# Minibinder changes against an Escherichia coli alpha amylase N-terminal Ig-like domain-containing protein

Target sequence: MITVSSLKHSAKSEDSYAYDNETLHVRLRTLRGEVDKVILWIGDPYNWAEGGLDGGNMAGTDAFGWIGGNEIEMEQEAVTEFHDHWFAVFKPQKRRCRYGFILFGKEGEKFLFGEKRCVDISSPECEERELSRLNNFFLVPLS

Starting binder sequence: GGPEKAYTFEQILDPLEQLVEEKLGKDVQDYSKEEKIQILKSIPNFEKELQNLLTRKLGRKVRVRVEFNGNDVTVYIKNQ

Computed backbone of the complex, before any changes:
């Protein structure tokens, strides 16, 4: 089981920053032992489509939204008394990156952790609730 | 063609920001809505340029009509 209230990530901070002109460092903190794998979904913010995930399927809208990017398996950088600390390096081709985290729990949970909300995507019922995901992906400038 | 659909600034922001970067070389992510609207107004043939971008990205021909209302914009899209 993944304790959503314990997830920590803030864009434009020590959790997500330009290490140099070409390199972004991304960090995520999770409660120790709850998450088996983290996939960083990160890439070109212009990878959008009508009805994309960030636009959602809100009632009465066909908003344009992001449809994903590169998938990078994050590494555990550190384990502390209460937390696992995840780390990834990405070399973007654009001045901005859009990203989100796919979390895999020990009991088969699959969550999309975004800027505004963490959404359970392991079941068909949660997929029907994608309407609440509008503008859910993080954005970070590199320059 | 199909019916004309209306999009708010927020609903079509991704295409709008891409157009600004493509035409003016500007990343406007940190600009306010009002600043972004002024920049959009400065793009020559904005309506046609947005139409071309959307046609290319969507893989289908669309017609675009744009209404600027003070510090806001509404974009209308119709499939051909």
């Amino acid at each position: 089981m993944i304790t959503v209230s314990s997830l920590k990530h803030s864009a434009k901070s020590e959790d997500s920053y330009a290490y140099d002109n070409e390199t972004l460092h991304v960090r995520l903190r999770t409660l120790r032992g709850e998450v088996d794998k983290v996939i960083l979904w990160i890439g070109d913010p212009y990878n959008w489509a009508e009805g994309g995930l960030d636009g959602g399927n809100m009632a009465g809208t066909d908003a344009f939204g992001w449809i994903g990017g590169n998938e990078i398996e994050m590494e555990q950088e550190a384990v502390t008394e209460f937390h696992d600390h995840w780390f990834a390096v990405f070399k973007p081709q654009k001045r901005r990156c859009r990203y989100g985290f796919i979390l895999f729990g020990k009991e088969g949970e699959k969550f999309l952790f975004g800027e505004k909300r963490c959404v359970d995507i392991s079941s068909p019922e949660c997929e029907e609730r994608e309407l609440s995901r509008l503008n859910n992906f993080f954005l970070v400038p590199l320059s | 063609g199909g019916p004309e659909k209306a999009y708010t600034f927020e609903q079509i922001l991704d295409p709008l920001e891409q157009l600004v970067e493509e035409k003016l070389g500007k990343d406007v992510q940190d600009y306010s809505k009002e600043e972004k609207i002024q920049i959009l107004k400065s793009i020559p043939n904005f309506e046609k340029e947005l139409q071309n971008l959307l046609t290319r990205k969507l893989g289908r021909k669309v017609r675009v009509r744009v209404e600027f209302n003070g510090n806001d914009v509404t974009v209308y899209i119709k499939n051909q």

All structures and binding outcomes here are predictions from a computer model, and none has been measured experimentally.

## The binder's helices and the target's aromatic residues

Trial 1 makes Q18F and I77T in the starting binder, the initial baseline. Gln18, in the first helix, lies against target Tyr46 and hydrogen-bonds to target Trp48, while Ile77, in the third strand, touches target Phe64. From what the model says, the pair likely diminishes binding. Phe18 meets both Tyr46 and Trp48 but forms no hydrogen bond, and the smaller, polar Thr77 loses Phe64. Either loss could be responsible.

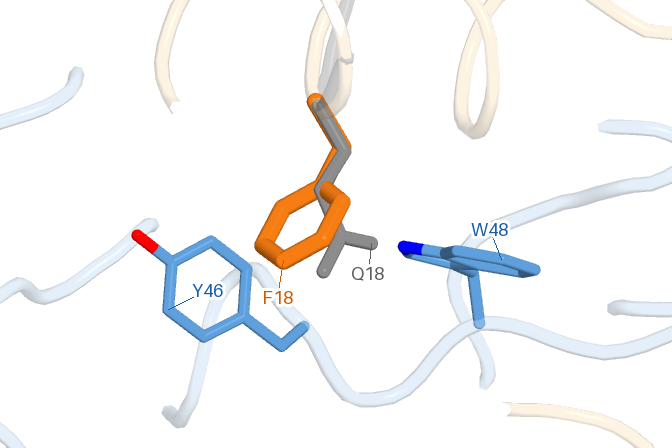
Q18F near target Tyr46 and Trp48, with the old binder laid onto the new pose, the old side chain gray, the new one orange and target residues blue. Throughout, dashed lines are the polar contacts of just the one model drawn; the description keeps to bonds found in a majority of the models.

Trial 2 combines E17F and L53V. Glu17, in the first helix, only grazes target Tyr46 and Arg96, and Leu53, in the third helix, rests on target Trp48. The changes likely make the binder much looser than the baseline. The model finds no reliable placement for it, so any cause is conjecture: valine may be too short to cover Trp48, or phenylalanine may suit a site near arginine less well than an acid.

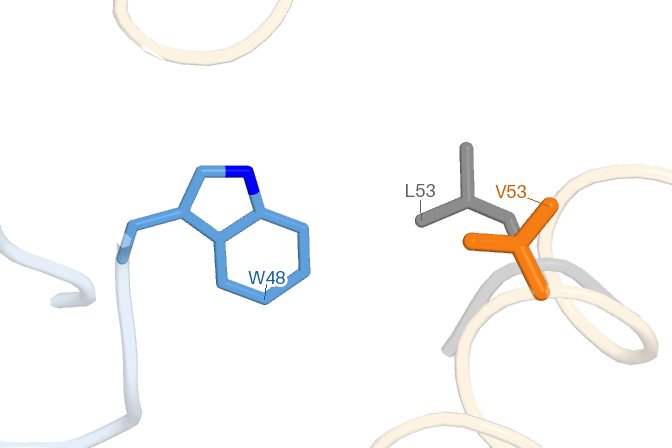
L53V near target Trp48, with the variant laid onto the earlier design's pose.

Trial 3 tests I12L and D14E in the first helix. Ile12 touches target Phe64. Asp14 touches target Trp48 and forms a salt bridge with target Arg98, but sits near the similarly charged target Asp54. Together the changes lower predicted affinity. Leu12 keeps Phe64, and Glu14 keeps Trp48 and Arg98 while reaching target Leu134. However, binder Tyr7 loses target Glu50 and Phe64, and binder Gln11 loses target Ala63, suggesting that even conservative changes can disturb their neighbors.

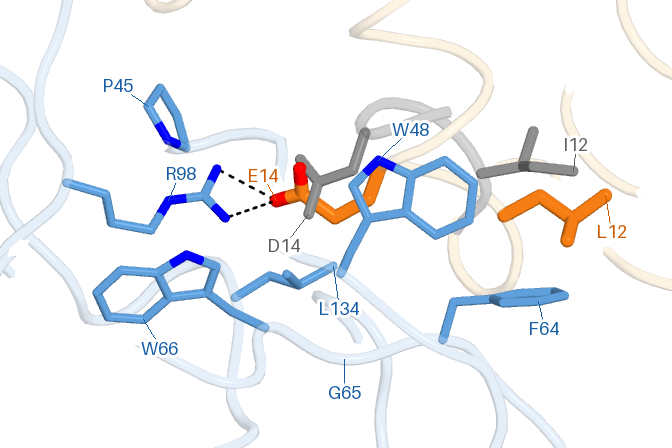
D14E and I12L among target residues including Trp48, Phe64, Arg98 and Leu134.

Trial 4 introduces Q11N, I12P and L58A. Gln11 hydrogen-bonds to target Thr61, touches target Ala63 and pairs backbone to backbone with target Phe64, which binder Ile12 and Leu58 also contact. The set is worth a look because it is predicted to impair binding. The binder moves: Asn11 only brushes target Asn135, and Pro12 meets target Asn135 and Leu139, although Ala58 keeps Phe64. Proline may distort the helix here, displacing the backbone pairing.

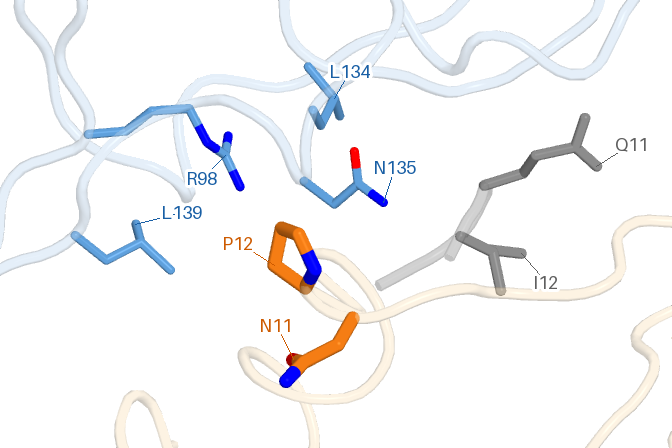
Q11N and I12P near target Arg98, Leu134, Asn135 and Leu139, with the old binder laid onto the new pose.

Trial 5 makes Y7E, D14V and P15I. Tyr7, in the first strand, hydrogen-bonds to target Glu50 and touches target Asp62 and Phe64. Asp14 contacts target Trp48 and Arg98, and Pro15 lies against Trp48 and Phe64. In our computational screen, the combination is predicted to weaken binding sharply. No dependable complex emerges. Glu7 would put a negative charge beside two target acids, a plausible penalty that cannot be separated from the other changes.

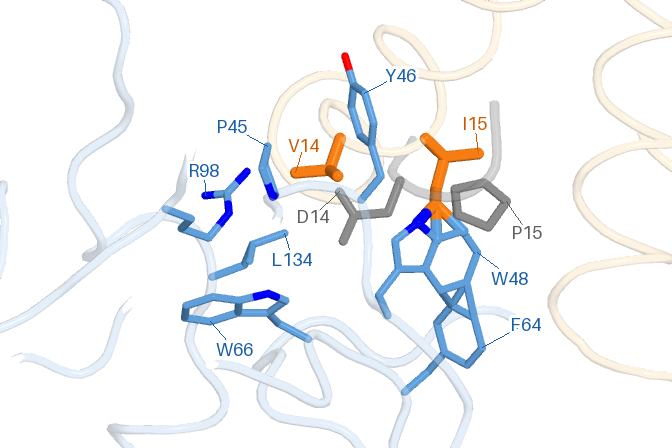
D14V and P15I among target residues including Tyr46, Trp48, Phe64 and Arg98.

Trial 6 combines D14P, Q29S and E67V. Asp14 touches target Trp48 and pairs with target Arg98, the loop residue Gln29 touches target Leu139, and Glu67, in the second strand, has no consistent partner. The model suggests that these changes diminish binding. Pro14 meets target Trp48 and Leu134, Ser29 keeps Leu139, and Val67 makes no lasting contact. The salt bridge from position 14 is gone, which may matter in this setting, but no change is tested alone.

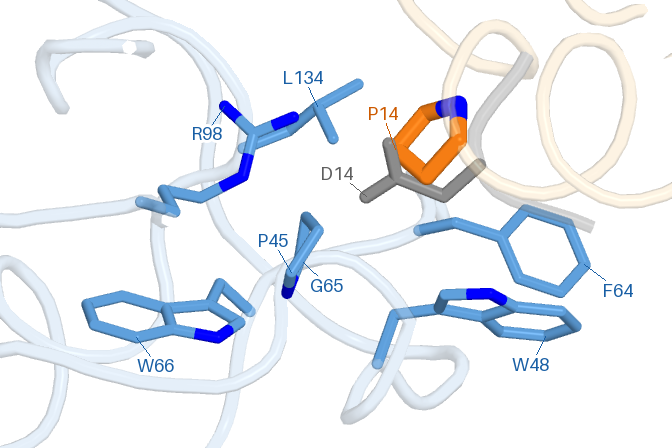
D14P among target residues including Trp48, Phe64, Arg98 and Leu134.

## The end of the first helix and the adjoining loop

Trial 7 tests D27Y, D30Y and L54K. The loop residues Asp27 and Asp30 form salt bridges with target Arg96 and Lys12, respectively, and Leu54, in the third helix, covers target Trp48 and Phe64. The result is likely a far looser binder than the baseline. The model cannot place it with confidence. Removing the acids and putting a charge against aromatic rings could both be costly.

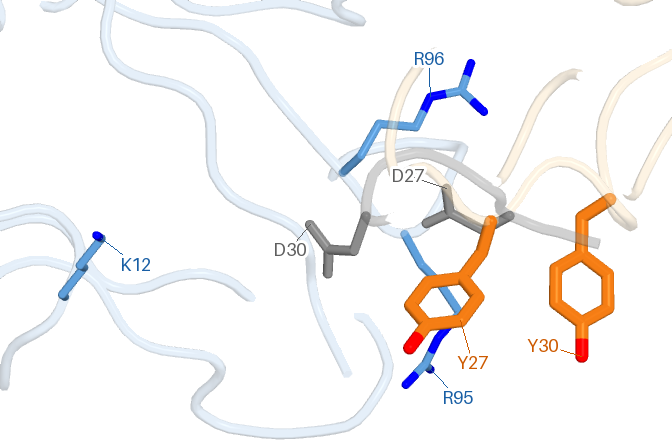
D27Y and D30Y near target Lys12, Arg95 and Arg96.

Trial 8 introduces E21D and Q29H. Glu21, in the first helix, touches and hydrogen-bonds to target Tyr46, while Gln29 touches target Leu139. The pair raises predicted affinity and is carried forward as the new baseline. Asp21 keeps Tyr46 and adds salt bridges to target Arg95 and Arg96. His29 keeps Leu139 and both touches and hydrogen-bonds to target Glu115. The shorter acid seems better placed for the arginines, and histidine offers a ring and a hydrogen-bond donor together, so either may contribute.

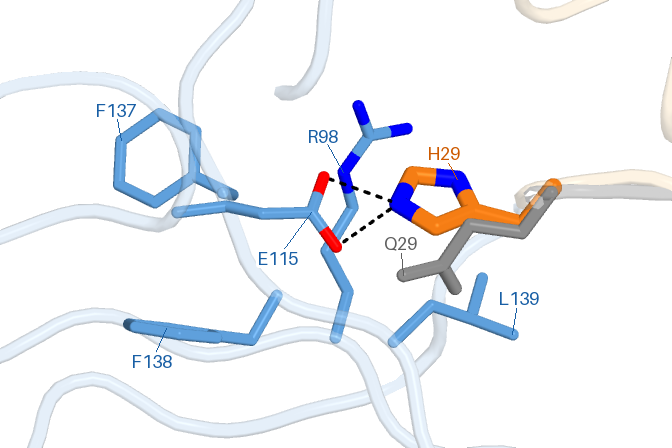
Q29H among target residues including Glu115, Phe137 and Leu139, with the old binder laid onto the new pose.

Trial 9 makes D14P, K26L and Q80V. Asp14 now touches target Trp48, hydrogen-bonds to the backbone of target Trp66 and pairs with target Arg98. Lys26, in the loop, skims target Arg96, and the terminal Gln80 has no regular contact. The set is worth a look because it is predicted to improve binding, and it becomes the baseline.

Pro14 lies against target Trp48 and Phe64, binder Glu10 and Leu13 pick up target Asn135, and neither Leu26 nor Val80 holds a contact. Proline's nonpolar ring may suit the aromatic surface, especially as binder Glu17 pairs with Arg98 in this design. Yet D14P also appears in the unfavorable trial 6, so any benefit may depend on context or come from the accompanying changes.

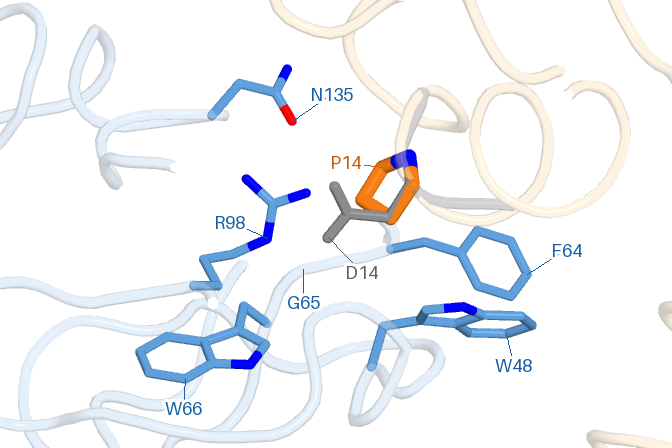
D14P among target residues including Trp48, Phe64, Arg98 and Asn135.

## Polar contacts along the first helix and at binder Arg60

Trial 10 combines L13Y, E17K and D21S. Leu13 touches target Asn135, Glu17 pairs with target Arg98, and Asp21 engages target Tyr46, Arg95 and Arg96. In our computational screen, the changes are predicted to weaken binding greatly. The binder shifts position, Tyr13 loses its contact, and Lys17 only grazes Tyr46. Ser21 keeps its hydrogen bond to Tyr46 but forms no salt bridges. The likely problem is the loss of negative charge opposite the arginines, compounded by the positive lysine.

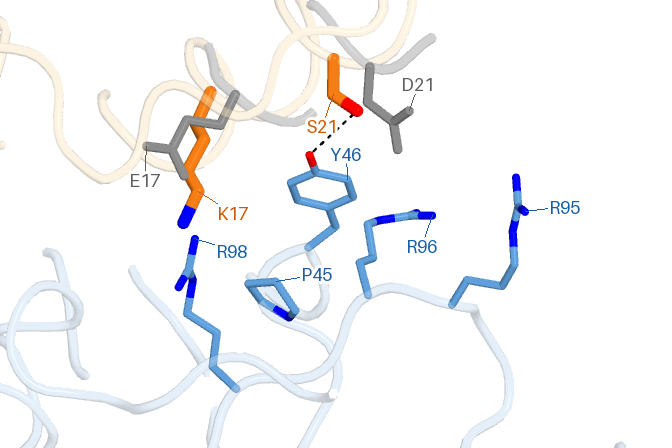
D21S and E17K among target residues including Tyr46, Arg95, Arg96 and Arg98.

Trial 11 tests Q18L and R60L. Gln18 touches target Tyr46 and hydrogen-bonds to target Trp48, and the loop residue Arg60 forms a salt bridge with target Glu50. From what the model says, the pair likely diminishes binding substantially. Leu18 retains only Tyr46, while Leu60 turns to target Trp48 and Phe64. Binder Leu54 loses Phe64, and the contacts with target Asn135 disappear. The new hydrophobic contacts apparently fail to repay these losses.

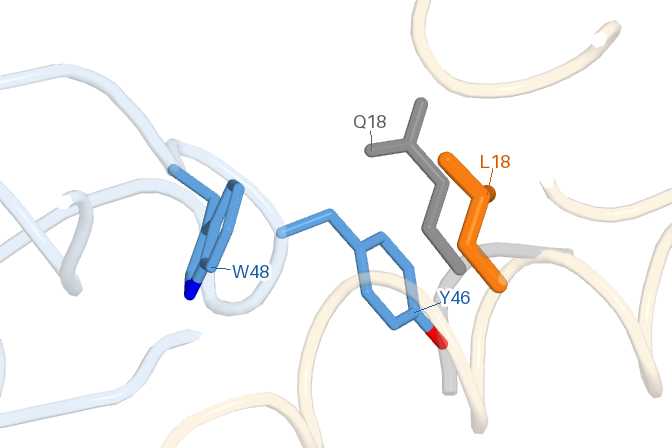
Q18L near target Tyr46 and Trp48.

Trial 12 introduces P15Y, E17W and R60Y. Pro15 sits against target Trp48 and Phe64, while Glu17 and Arg60 pair with target Arg98 and Glu50, respectively. These changes likely leave the binder much looser than the baseline. The model yields no trustworthy arrangement. Aromatic side chains cannot replace the salt bridges, and tyrosine may be too large for the space that proline fills.

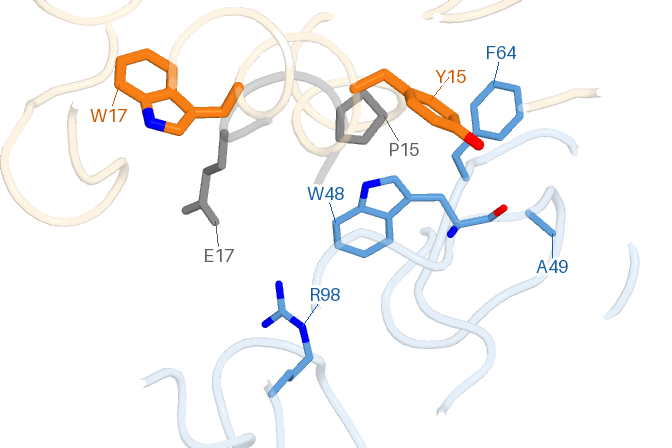
P15Y and E17W near target Trp48, Ala49, Phe64 and Arg98.

Trial 13 makes Q18H, D21Y and H29Q. Gln18 contacts target Tyr46 and Trp48, Asp21 engages target Tyr46, Arg95 and Arg96, and His29 meets target Glu115 and Leu139. Predicted affinity falls far below the baseline. His18 preserves glutamine's contacts, including the hydrogen bond, but Tyr21 merely touches Tyr46 and Gln29 keeps only Leu139. Binder Glu17 also loses target Arg98, and the contacts with target Asn135 lapse. This points to positions 21 and 29 without distinguishing between them.

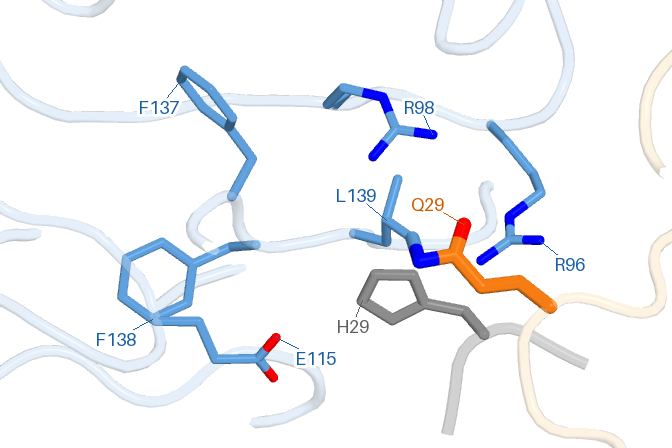
H29Q among target residues including Arg96, Arg98, Glu115 and Leu139.

Trial 14 combines P14N, E17N and R60Y. Pro14 rests on target Trp48 and Phe64, and Glu17 and Arg60 form salt bridges with target Arg98 and Glu50. The set is notable because it is predicted to impair binding severely. Asn14 keeps Trp48 and hydrogen-bonds to the Phe64 backbone, Asn17 only brushes target Tyr46, and Tyr60 hydrogen-bonds to Glu50. Binder Lys5 and Tyr7 also lose target Asp62. Neutral hydrogen bonds seem to be poor substitutes for the charge pairs.

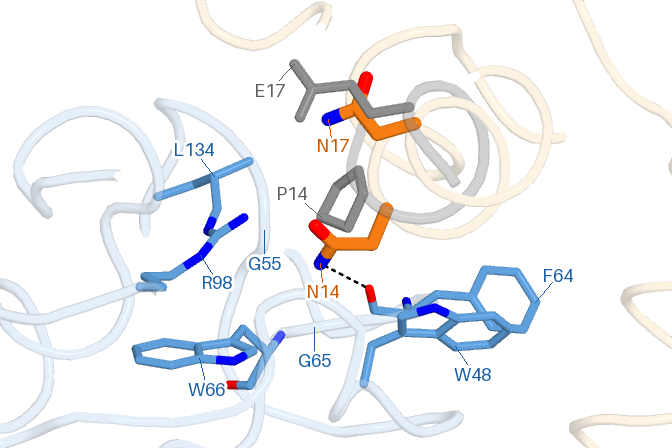
P14N and E17N among target residues including Trp48, Phe64 and Arg98.

## The edges of the interface

Trial 15 tests D27Y and K57I. Asp27 pairs with target Arg96, and Lys57, in the third helix, touches target Trp48 and hydrogen-bonds to the backbone of target Tyr46. In our computational screen, the pair is predicted to weaken binding markedly. Tyr27 spreads across target Arg96, Leu139 and Pro141, and Ile57 keeps Trp48. Both give up their polar interactions, however, and the contacts with target Asn135 vanish. Broader contact does not appear to compensate.

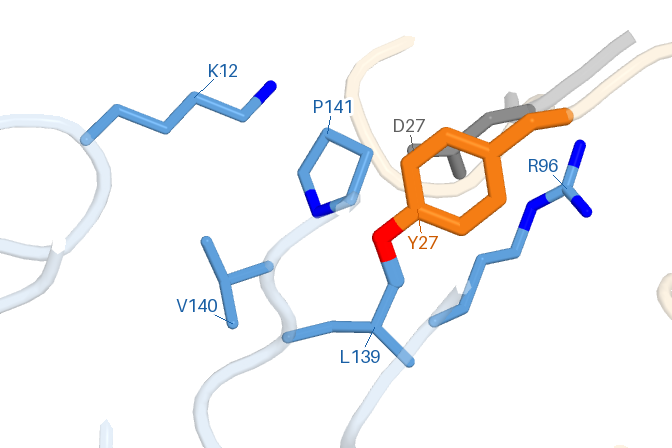
D27Y among target residues including Arg96, Leu139 and Pro141.

Trial 16 introduces K5E, Q11L and G25A. Lys5, in the first strand, forms a salt bridge with target Asp62. Gln11 touches target Ala63 and pairs with the backbone of target Phe64, and the loop residue Gly25 has no stable contact. The model indicates that binding is likely much diminished. Leu11 keeps glutamine's contacts and Ala25 skims target Arg95, but Glu5 now faces the negative Asp62. That repulsion is the most evident explanation, though the contacts with target Asn135 are also lost.

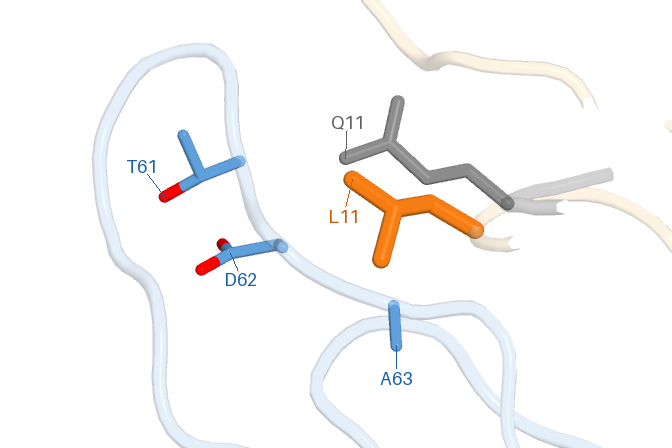
Q11L near target Thr61, Asp62 and Ala63.

Trial 17 makes E10Q, L13M and L26I. Glu10 has a backbone hydrogen bond with target Asn135, Leu13 touches the same residue, and Leu26 has no consistent partner. The changes likely make the binder looser than the baseline. Gln10 only grazes Asn135, Met13 loses it, and Ile26 brushes target Arg96. The reduced hold on Asn135 may account for the decline.

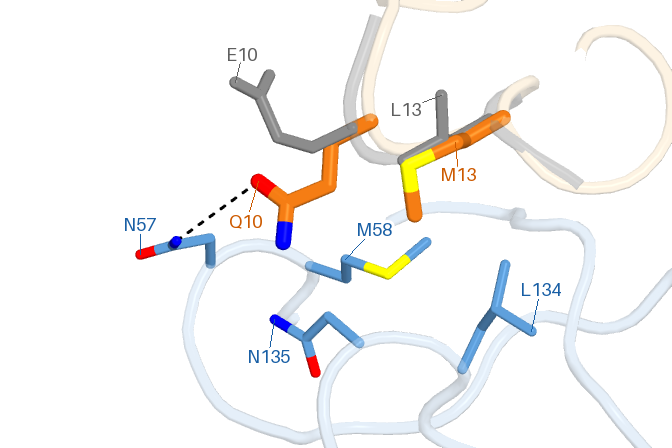
E10Q and L13M near target Asn57, Met58, Leu134 and Asn135.

## The final complex and the target's preferences

The best design is the one from trial 9, carrying D14P, E21D, K26L, Q29H and Q80V. It is predicted to bind far better than the starting binder, and its interface is modelled with confidence.

Final binder sequence: GGPEKAYTFEQILPPLEQLVDEKLGLDVHDYSKEEKIQILKSIPNFEKELQNLLTRKLGRKVRVRVEFNGNDVTVYIKNV

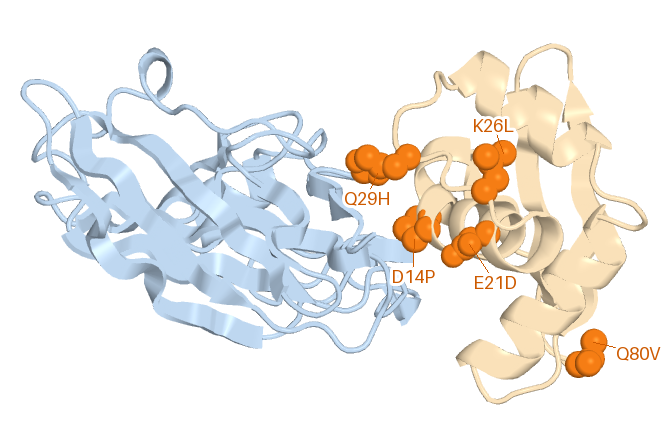
The whole final complex, with the target pale blue, the binder pale orange and side chains that differ from the start as orange spheres.

Every trial combines changes, so preferences at single positions remain inferences. The predictions favor a nonpolar cover for target Trp48 and Phe64, supplied by binder Ile12, Pro14, Pro15, Leu53, Leu54 and Ile77, with Pro14 favored in only one of the two settings tried. Hydrogen bonds border this patch, from binder Tyr7 to target Glu50, Gln18 to target Trp48, and Gln11 and Lys57 to the target's backbone.

Farther out, the predictions favor complementary charge: acids at binder positions 17, 21 and 27 for target Arg95, Arg96 and Arg98, and bases at positions 5 and 60 for target Asp62 and Glu50. They also favor binder His29 against target Glu115 and Leu139, and binder Glu10 and Leu13 beside target Asn135. They disfavor reversing those charges, trading salt bridges for aromatic or hydrophobic contact, and shrinking or charging the side chains that cover Trp48 and Phe64.